Engineer: A tryptophan sits in a loop at this site on the target, 2-pyrone-4,6-dicarboxylate hydrolase from Pandoraea cepalis.

The target sequence is MGHLPGERNFARLRETAVRVKALNWHVLVHGRLDQILPVLDAWSDLDIPIVVDHMGRQDATLPIDEVAMKALERHLENPMRWVKLSGVDRLMQGATPPWDAALPLARRLLAAAPDRAIWGSDWPHPNIRGDVPDDAALLAFVRLVCADEASAQAVLCDNPMKLYA

The starting 70-residue minibinder is FIFDILRRFGVPLFNLTMKIVFFDDDSLRVIFTGFDTPEGNRLEIDITKEGRIRARLFDKNDNVVREEDL

Folding the sequences together gives this model.
Amino acid sequence: MGHLPGERNFARLRETAVRVKALNWHVLVHGRLDQILPVLDAWSDLDIPIVVDHMGRQDATLPIDEVAMKALERHLENPMRWVKLSGVDRLMQGATPPWDAALPLARRLLAAAPDRAIWGSDWPHPNIRGDVPDDAALLAFVRLVCADEASAQAVLCDNPMKLYA
Amino acid sequence: FIFDILRRFGVPLFNLTMKIVFFDDDSLRVIFTGFDTPEGNRLEIDITKEGRIRARLFDKNDNVVREEDL
């Protein structure tokens, strides 16, 4: 992974992130996994919640990149690191449902962080008032990822409520 | 520099969500939500690959109500 053009500005963002623990901030990182992993490495010592958006925008039409995926899974061992099981349509490169090719990736992330996997495209912006903001196909995908109703309850409700409490 | 921008736009500092968006053109956007002031409820800070910064404050209807090149 080469240096991102915003690397100097990213270092300044870290100084902000370090200072904000007392301010009760939450941090989301949105991008490709190769852009996100250096962030997680550089911020591995930060004791603040960090959420990986859209499963790191991995390409679900290709075999899992085991090096990158294992790196993400290792970061998820930290109880302050979260993953959002959203954006499957982007992972499928815009393909229409069914999105079964993305199931192994999503299930693996859920297994890595069952109490820190969440779903919802706009928490806390815009407010999710118990509604799923995306169409029924995206929700159906999440329910296929989850092995049972307890896991679905965790991903859709319990985990987000704990993160945003 | 982030705290200076937040103060410049009147954004309260507690309970913010900071979303960092990486784009394919090597630019980034830092999005702050979790506040609600009379002026606005979302601040977007765009940082180009050259390091130029533009901040935009949005109201709840997604209108830009204040914009500054920094």

How do they meet?

Analyst: The binder's first helix and the loop after it surround that tryptophan, target Trp25, while its first strand pairs with the target strand from His26 to His30. These structures and all binding outcomes are predictions, and nothing is measured. Each mutant is compared with the reference, the best design so far.

Engineer: Binder Ile20 touches target Leu13, Val29 and Trp43, and its backbone bonds to Leu28 and His30. How does Ile20Arg compare with the reference?

Analyst: Its predicted affinity falls short. The arginine finds no lasting contact, and the binder docks differently. A long, charged side chain probably cannot settle among those hydrophobic residues.

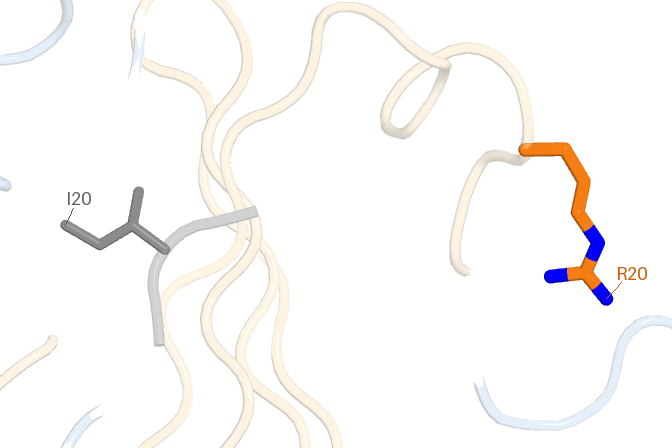
Ile20Arg with the old binder laid onto the new pose, the old side chain gray and the new orange; target residues, blue in close-ups, are too distant to appear. The close-ups each come from a single predicted structure, whose polar contacts are dashed; some don't hold up in repeat predictions, and the text doesn't count them.

Engineer: In the binder's loop, Leu13 touches target Leu23 and bonds to Trp25, while Leu16 rests against Trp25 and bonds to the His26 backbone. Characterise Leu13Phe with Leu16Thr.

Analyst: Binding is predicted to be impaired. Phe13 keeps the old contacts, but Thr16 loses the His26 bond, and binder Asn15 loses its backbone bond to target Leu23. The loop seems to loosen, though either replacement could be responsible.

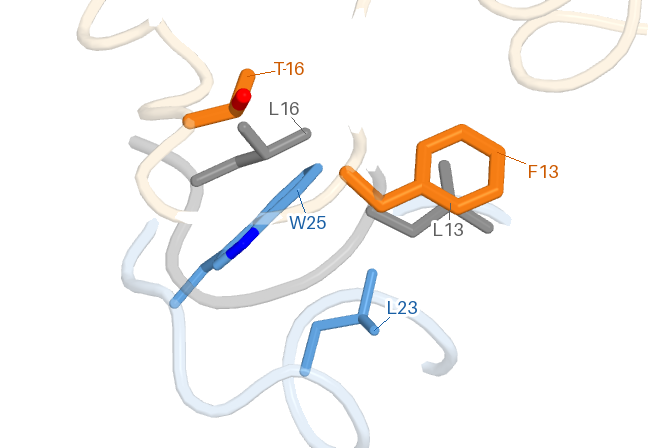
Leu13Phe and Leu16Thr with target Leu23 and Trp25.

Engineer: Binder Asp24 forms a salt bridge with target Arg32. What would you anticipate from Asp24Glu?

Analyst: Essentially no change in predicted binding. Glutamate keeps the bridge, so this loop position apparently has room for a longer acid.

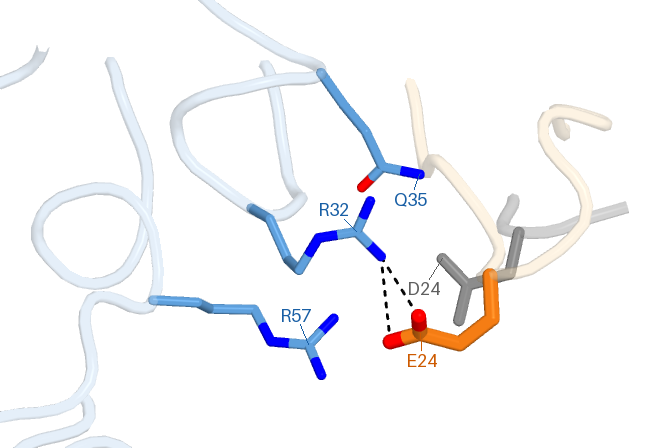
Asp24Glu with target Arg32, Gln35 and Arg57.

Engineer: Binder Met18 lies against target Trp25 and Val27, with backbone bonds to His26 and Leu28. Is Met18Pro harmful or helpful?

Analyst: Harmful, by prediction. Proline keeps Trp25 and the Leu28 bond but loses Val27 and the His26 bond. It has no backbone amide hydrogen to donate, which probably interrupts the strand pairing.

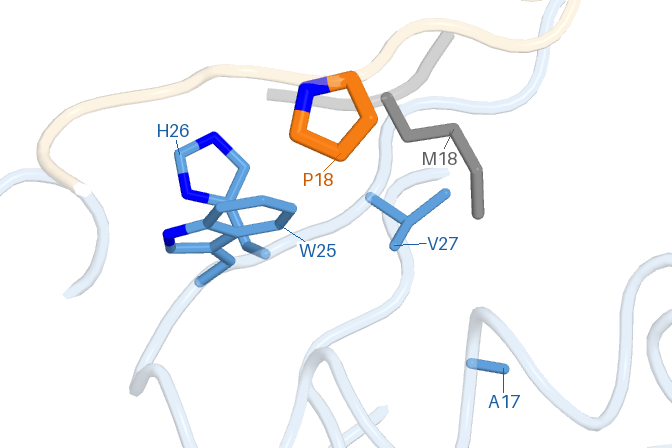
Met18Pro with target Trp25, His26 and Val27.

Engineer: Binder Phe14 leans on target Leu23. Does Phe14Trp bring stronger binding?

Analyst: No, modelled binding matches the reference. Tryptophan touches the same leucine, and its larger ring finds no further partner.

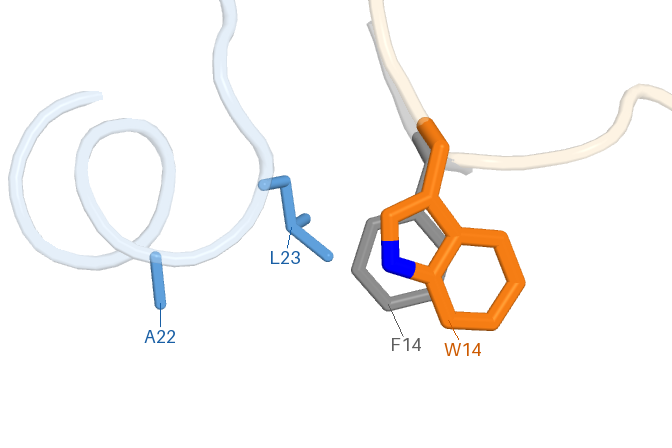
Phe14Trp with target Ala22 and Leu23.

Engineer: Binder Phe23 bonds through its backbone to target Gln35, and binder Arg42 touches target His125. How does Phe23Trp with Arg42Ser compare?

Analyst: Its computed affinity closely matches the reference. Trp23 keeps the bond, which needs no particular side chain. Ser42 lets go of His125, so that contact looks dispensable, although small gains elsewhere could mask a cost.

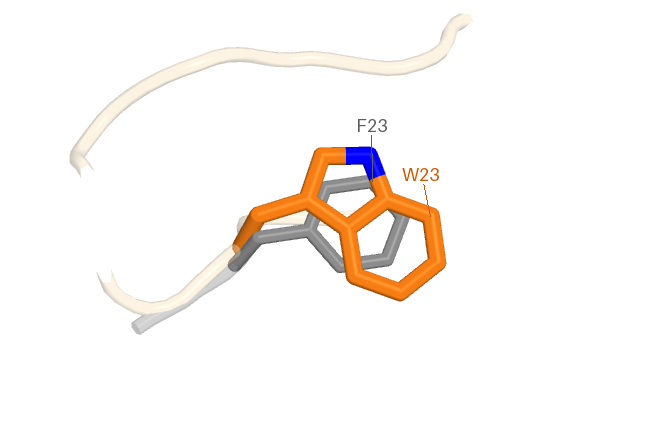
Phe23Trp, with no target residue near enough to draw.

Engineer: Binder Asn15 bonds to the target's Leu23 backbone and to Asn24, and Ile20 has its hydrophobic patch around target Trp43. Characterise Asn15Met with Ile20Leu.

Analyst: Predicted binding is unchanged. Met15 keeps the backbone bond and rests against Asn24. Leu20 loses isoleucine's side-chain contacts but keeps the strand bonds. Unlike arginine, it may be tolerated because it remains hydrophobic and leaves the pairing intact.

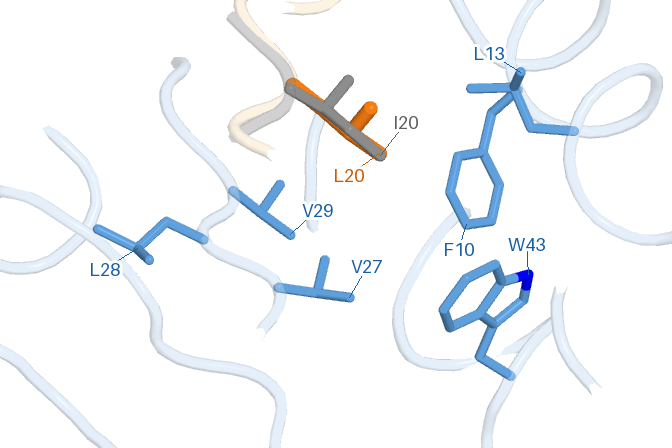
Ile20Leu with target Leu13, Val29 and Trp43.

Engineer: Binder Phe1 lies against target Arg12. What do you expect from Phe1Tyr?

Analyst: Essentially the same modelled binding. The ring still meets Arg12, and the added hydroxyl brings no evident benefit.

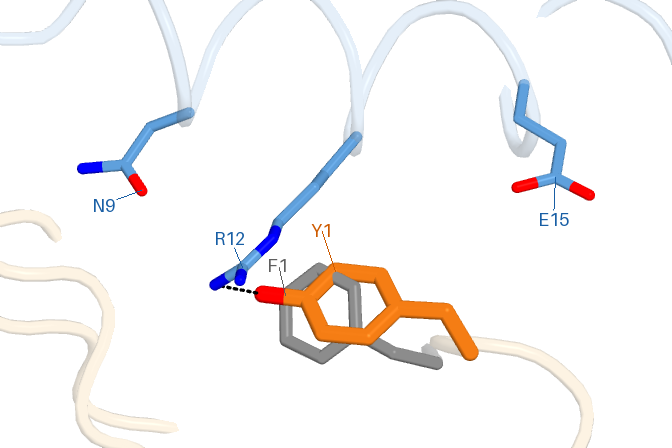
Phe1Tyr with target Asn9, Arg12 and Glu15.

Engineer: Binder Phe22 touches target Leu4, Gln35 and Val39, with a backbone bond to His30. Is Phe22Leu harmful or helpful?

Analyst: The prediction is helpful, and this mutant becomes the reference. Leucine gives up Leu4, keeps the rest, and reaches target Phe10, Val29 and Ile36. The smaller, flexible side chain probably enters a hydrophobic pocket that the rigid ring fits less well.

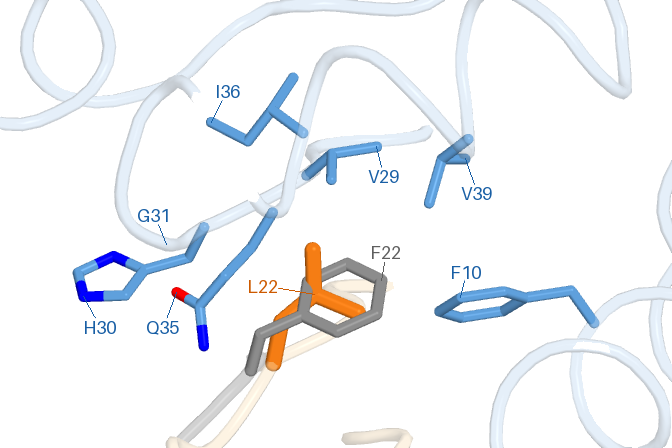
Phe22Leu with target Phe10, Val29, Gln35, Ile36 and Val39.

Engineer: With Leu22 in place, return to binder Asp24 and its bridge to target Arg32. Does Asp24Asn strengthen binding?

Analyst: No, it is expected to bind like the reference. A hydrogen bond to Arg32 replaces the salt bridge. Taken with the glutamate result, this suggests that a polar partner suffices and the charge is optional.

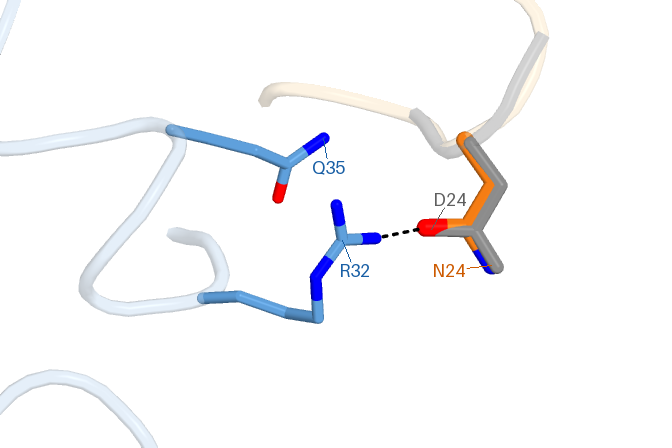
Asp24Asn with target Arg32 and Gln35.

Engineer: In the binder's helix, Ile2 touches target Leu13 and Thr16, and Leu6 touches Trp25. How does Ile2Asp with Leu6Phe compare?

Analyst: It trails the reference in predicted affinity. Phe6 still meets Trp25, but Asp2 holds nothing steadily, and binder Phe1 moves from target Arg12 to Thr16. A charge facing a largely nonpolar surface is a plausible cause, though the phenylalanine may contribute.

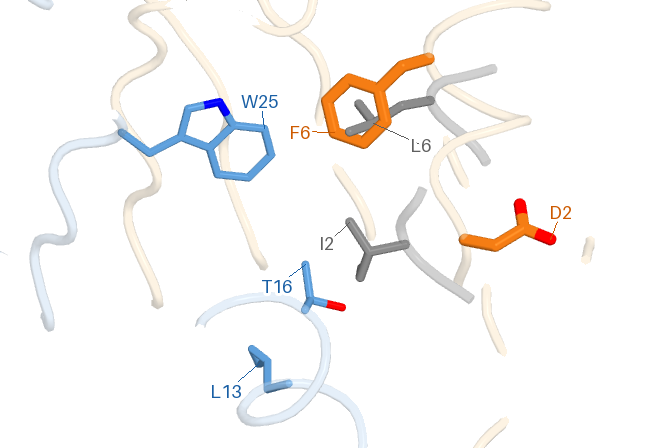
Ile2Asp and Leu6Phe with target Leu13, Thr16 and Trp25.

Engineer: Binder Ile20 now touches target Leu13 and Trp43, while Leu22 fills the pocket by target Val29 and Ile36. Characterise Ile20Thr with Leu22Ile.

Analyst: Computed binding is severely impaired. Both keep their strand bonds, but Thr20 loses its hydrophobic contacts, and Ile22 leaves the pocket, touching only target Pro5 and Gln35. Threonine's polarity and isoleucine's branch near the backbone may both matter. Strand pairing alone appears insufficient.

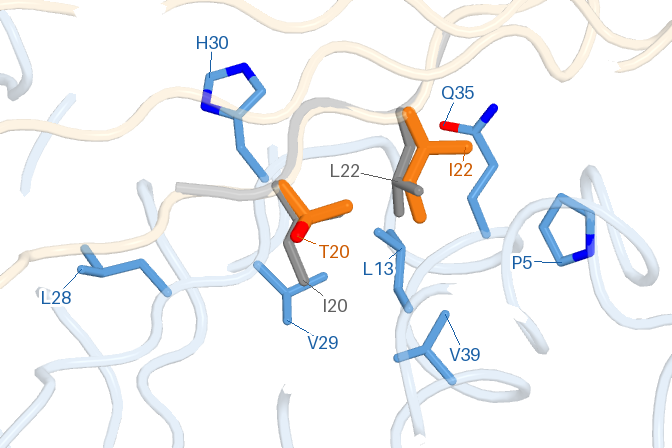
Leu22Ile and Ile20Thr with target Pro5, Leu13, Val29, Gln35 and Val39.

Engineer: Binder Phe1 meets target Arg12, and Leu16 meets Trp25 while bonding to His26. What would you anticipate from Phe1Tyr with Leu16Phe?

Analyst: A large predicted decline. Tyr1 adds a hydrogen bond to Arg12. Phe16 stays against Trp25 but loses the His26 bond, and binder Phe3 and Leu6 come away from that tryptophan. Phe1Tyr alone is neutral in the starting design, so crowding by Phe16 is the likelier cause.

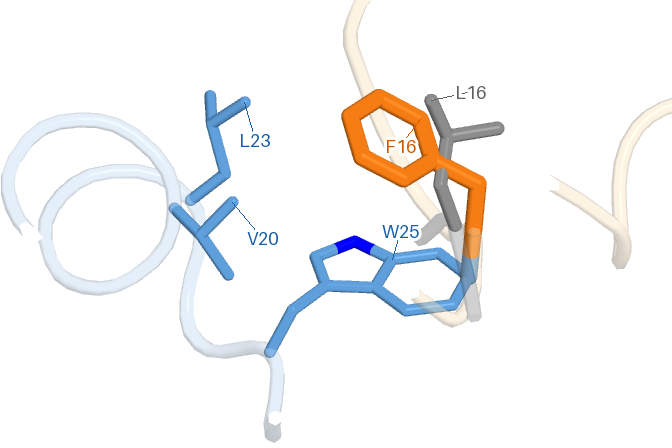
Leu16Phe with target Val20, Leu23 and Trp25.

Engineer: Now pair Leu16Phe, at that same spot beside target Trp25, with Phe23Met, where the binder backbone bonds to target Gln35. Harmful or helpful?

Analyst: Very harmful in the prediction. Met23 keeps its bond, while Phe16 again loses His26. Binder Leu13 and Asn15 also lose their bonds to target Trp25 and Leu23. The shared replacement points to the ring at position 16 displacing the loop, although it never appears alone.

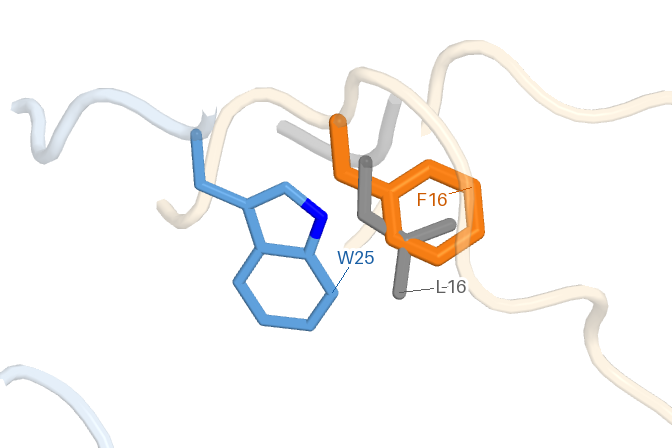
Leu16Phe with target Trp25.

Engineer: Binder Asp26 only grazes target Pro5, Gly6 and Asn9. Does Asp26Leu give stronger binding?

Analyst: No, predicted binding stays level. Leucine just brushes Gly6, and binder Phe23 loses its bond to target Gln35 without apparent cost. This position seems too peripheral for a hydrophobic side chain to pay off.

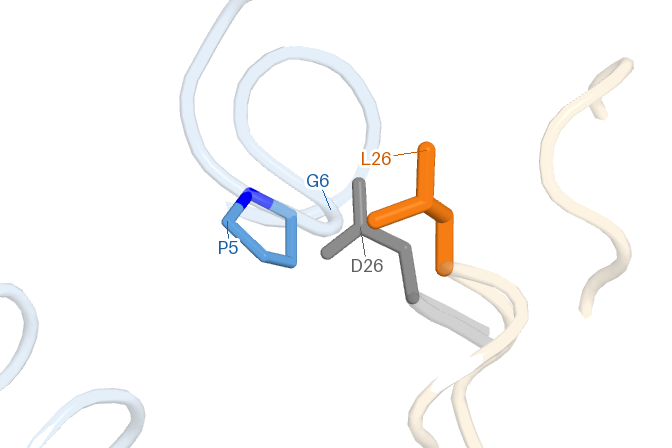
Asp26Leu with target Pro5 and Gly6.

Engineer: Binder Gly51, in the fourth strand, makes only glancing contact with target Asn9 and Arg12. How does Gly51Tyr compare?

Analyst: Its expected affinity is lower than the reference's. Tyrosine reaches target Arg8 and Asn9, but binder Thr48 loses its backbone bond to Asn9. The bulk may push this edge away, or the fold may need glycine's flexibility. The contacts do not settle which.

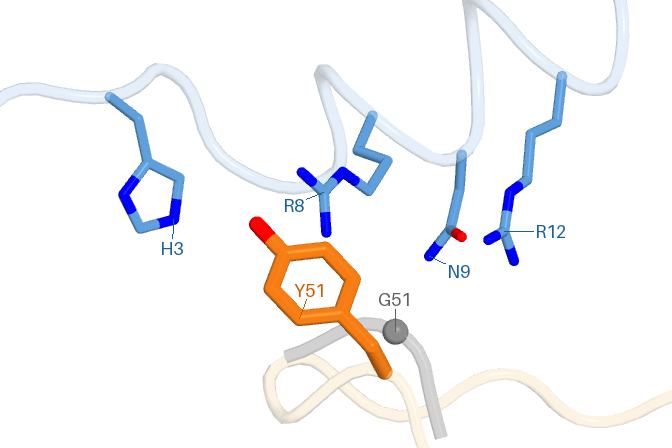
Gly51Tyr with target His3, Arg8, Asn9 and Arg12.

Engineer: Binder Leu16 sits against target Trp25, and Leu22 occupies the pocket lined by target Phe10, Val29, Ile36 and Val39. Characterise Leu16Ala with Leu22Glu.

Analyst: Predicted binding is greatly impaired, and no reliable arrangement of the complex emerges, so the new contacts are unknown. Alanine would cover less of the tryptophan, and glutamate would bring charge to a hydrophobic pocket. Either could be to blame.

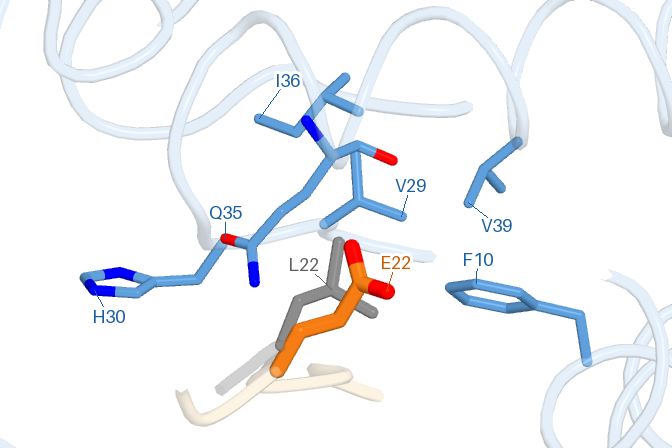
Leu22Glu in an uncertain pose, with target Phe10, Val29, Ile36 and Val39.

Engineer: Binder Leu6 touches target Trp25, and Phe14 touches Leu23. What do you anticipate from Leu6Trp with Phe14Leu?

Analyst: A steep decline in modelled binding. Neither new side chain keeps a stable hold on the target, and binder Ile2 and Phe3 lose contacts too. Trp6 may be too bulky to let the helix seat, or Leu14 too short to reach. Their effects cannot be separated here.

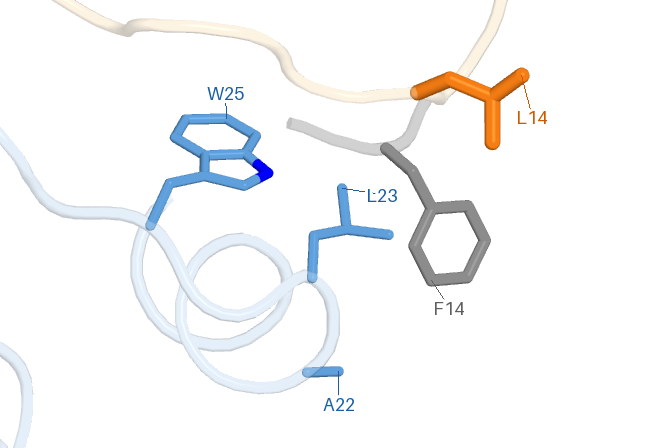
Phe14Leu with target Ala22, Leu23 and Trp25.

Engineer: Binder Lys19 lies across target Leu28 and His30 and forms a salt bridge with Asp53. Binder Phe23 has its backbone bond to target Gln35. Is Lys19Met with Phe23Arg harmful or helpful?

Analyst: Helpful, as predicted binding improves, and this mutant becomes the reference. Met19 gives up the salt bridge, keeps Leu28 and His30, and adds target Pro124. Arg23 retains its bond, and binder Leu22 gains a backbone bond to Gln35. Methionine may suit this partly enclosed spot because burying lysine's charge is costly, but neither replacement can take the credit alone.

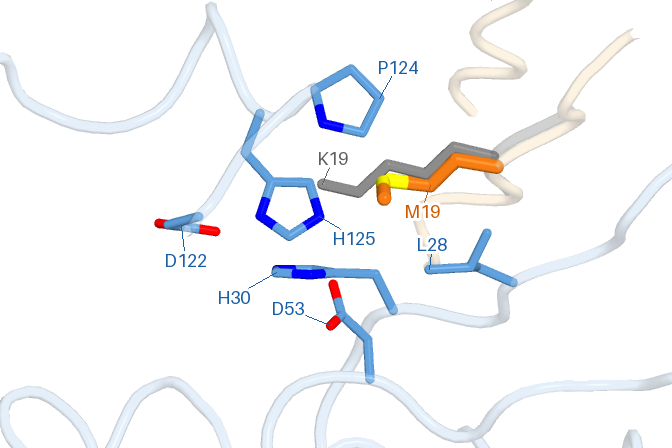
Lys19Met with target Leu28, His30, Asp53 and Pro124.

Engineer: Which design comes out best overall?

Analyst: That last mutant, which carries Lys19Met, Phe22Leu and Phe23Arg and is predicted to bind far better than the starting design.

Its sequence is FIFDILRRFGVPLFNLTMMIVLRDDDSLRVIFTGFDTPEGNRLEIDITKEGRIRARLFDKNDNVVREEDL

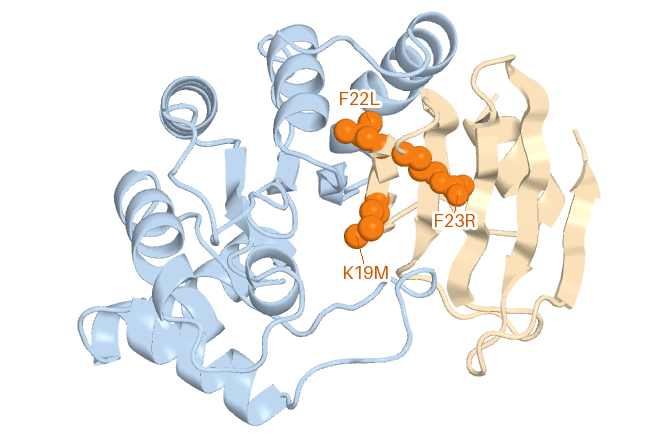
The final complex, with the target pale blue, the binder pale orange and the side chains that differ from the start as orange spheres.

Engineer: What does this target want from a binder?

Analyst: The predictions favor a strand, binder residues 18 to 22, that pairs with target His26 to His30 and carries well-fitted hydrophobic side chains. Leucine at 22, in the pocket by target Val29, Ile36 and Val39, is the clearest single gain. Position 20 takes isoleucine or apparently leucine, 18 keeps its methionine, and methionine at 19 is favored in company with arginine at 23.

Around target Trp25 and the nearby helix, they favor keeping binder Ile2, Phe3, Leu6 and Leu16, with an aromatic ring at 14. Position 16 looks especially sensitive, though that evidence comes from paired replacements. Binder positions 1, 23, 24 and 26 allow more freedom.

They disfavor proline in the pairing strand, arginine at 20 and tyrosine at 51. Less certainly, they also disfavor acids at 2 or 22, threonine at 20 together with isoleucine at 22, and larger rings at 6 or 16, where the binder closes around the target's tryptophan.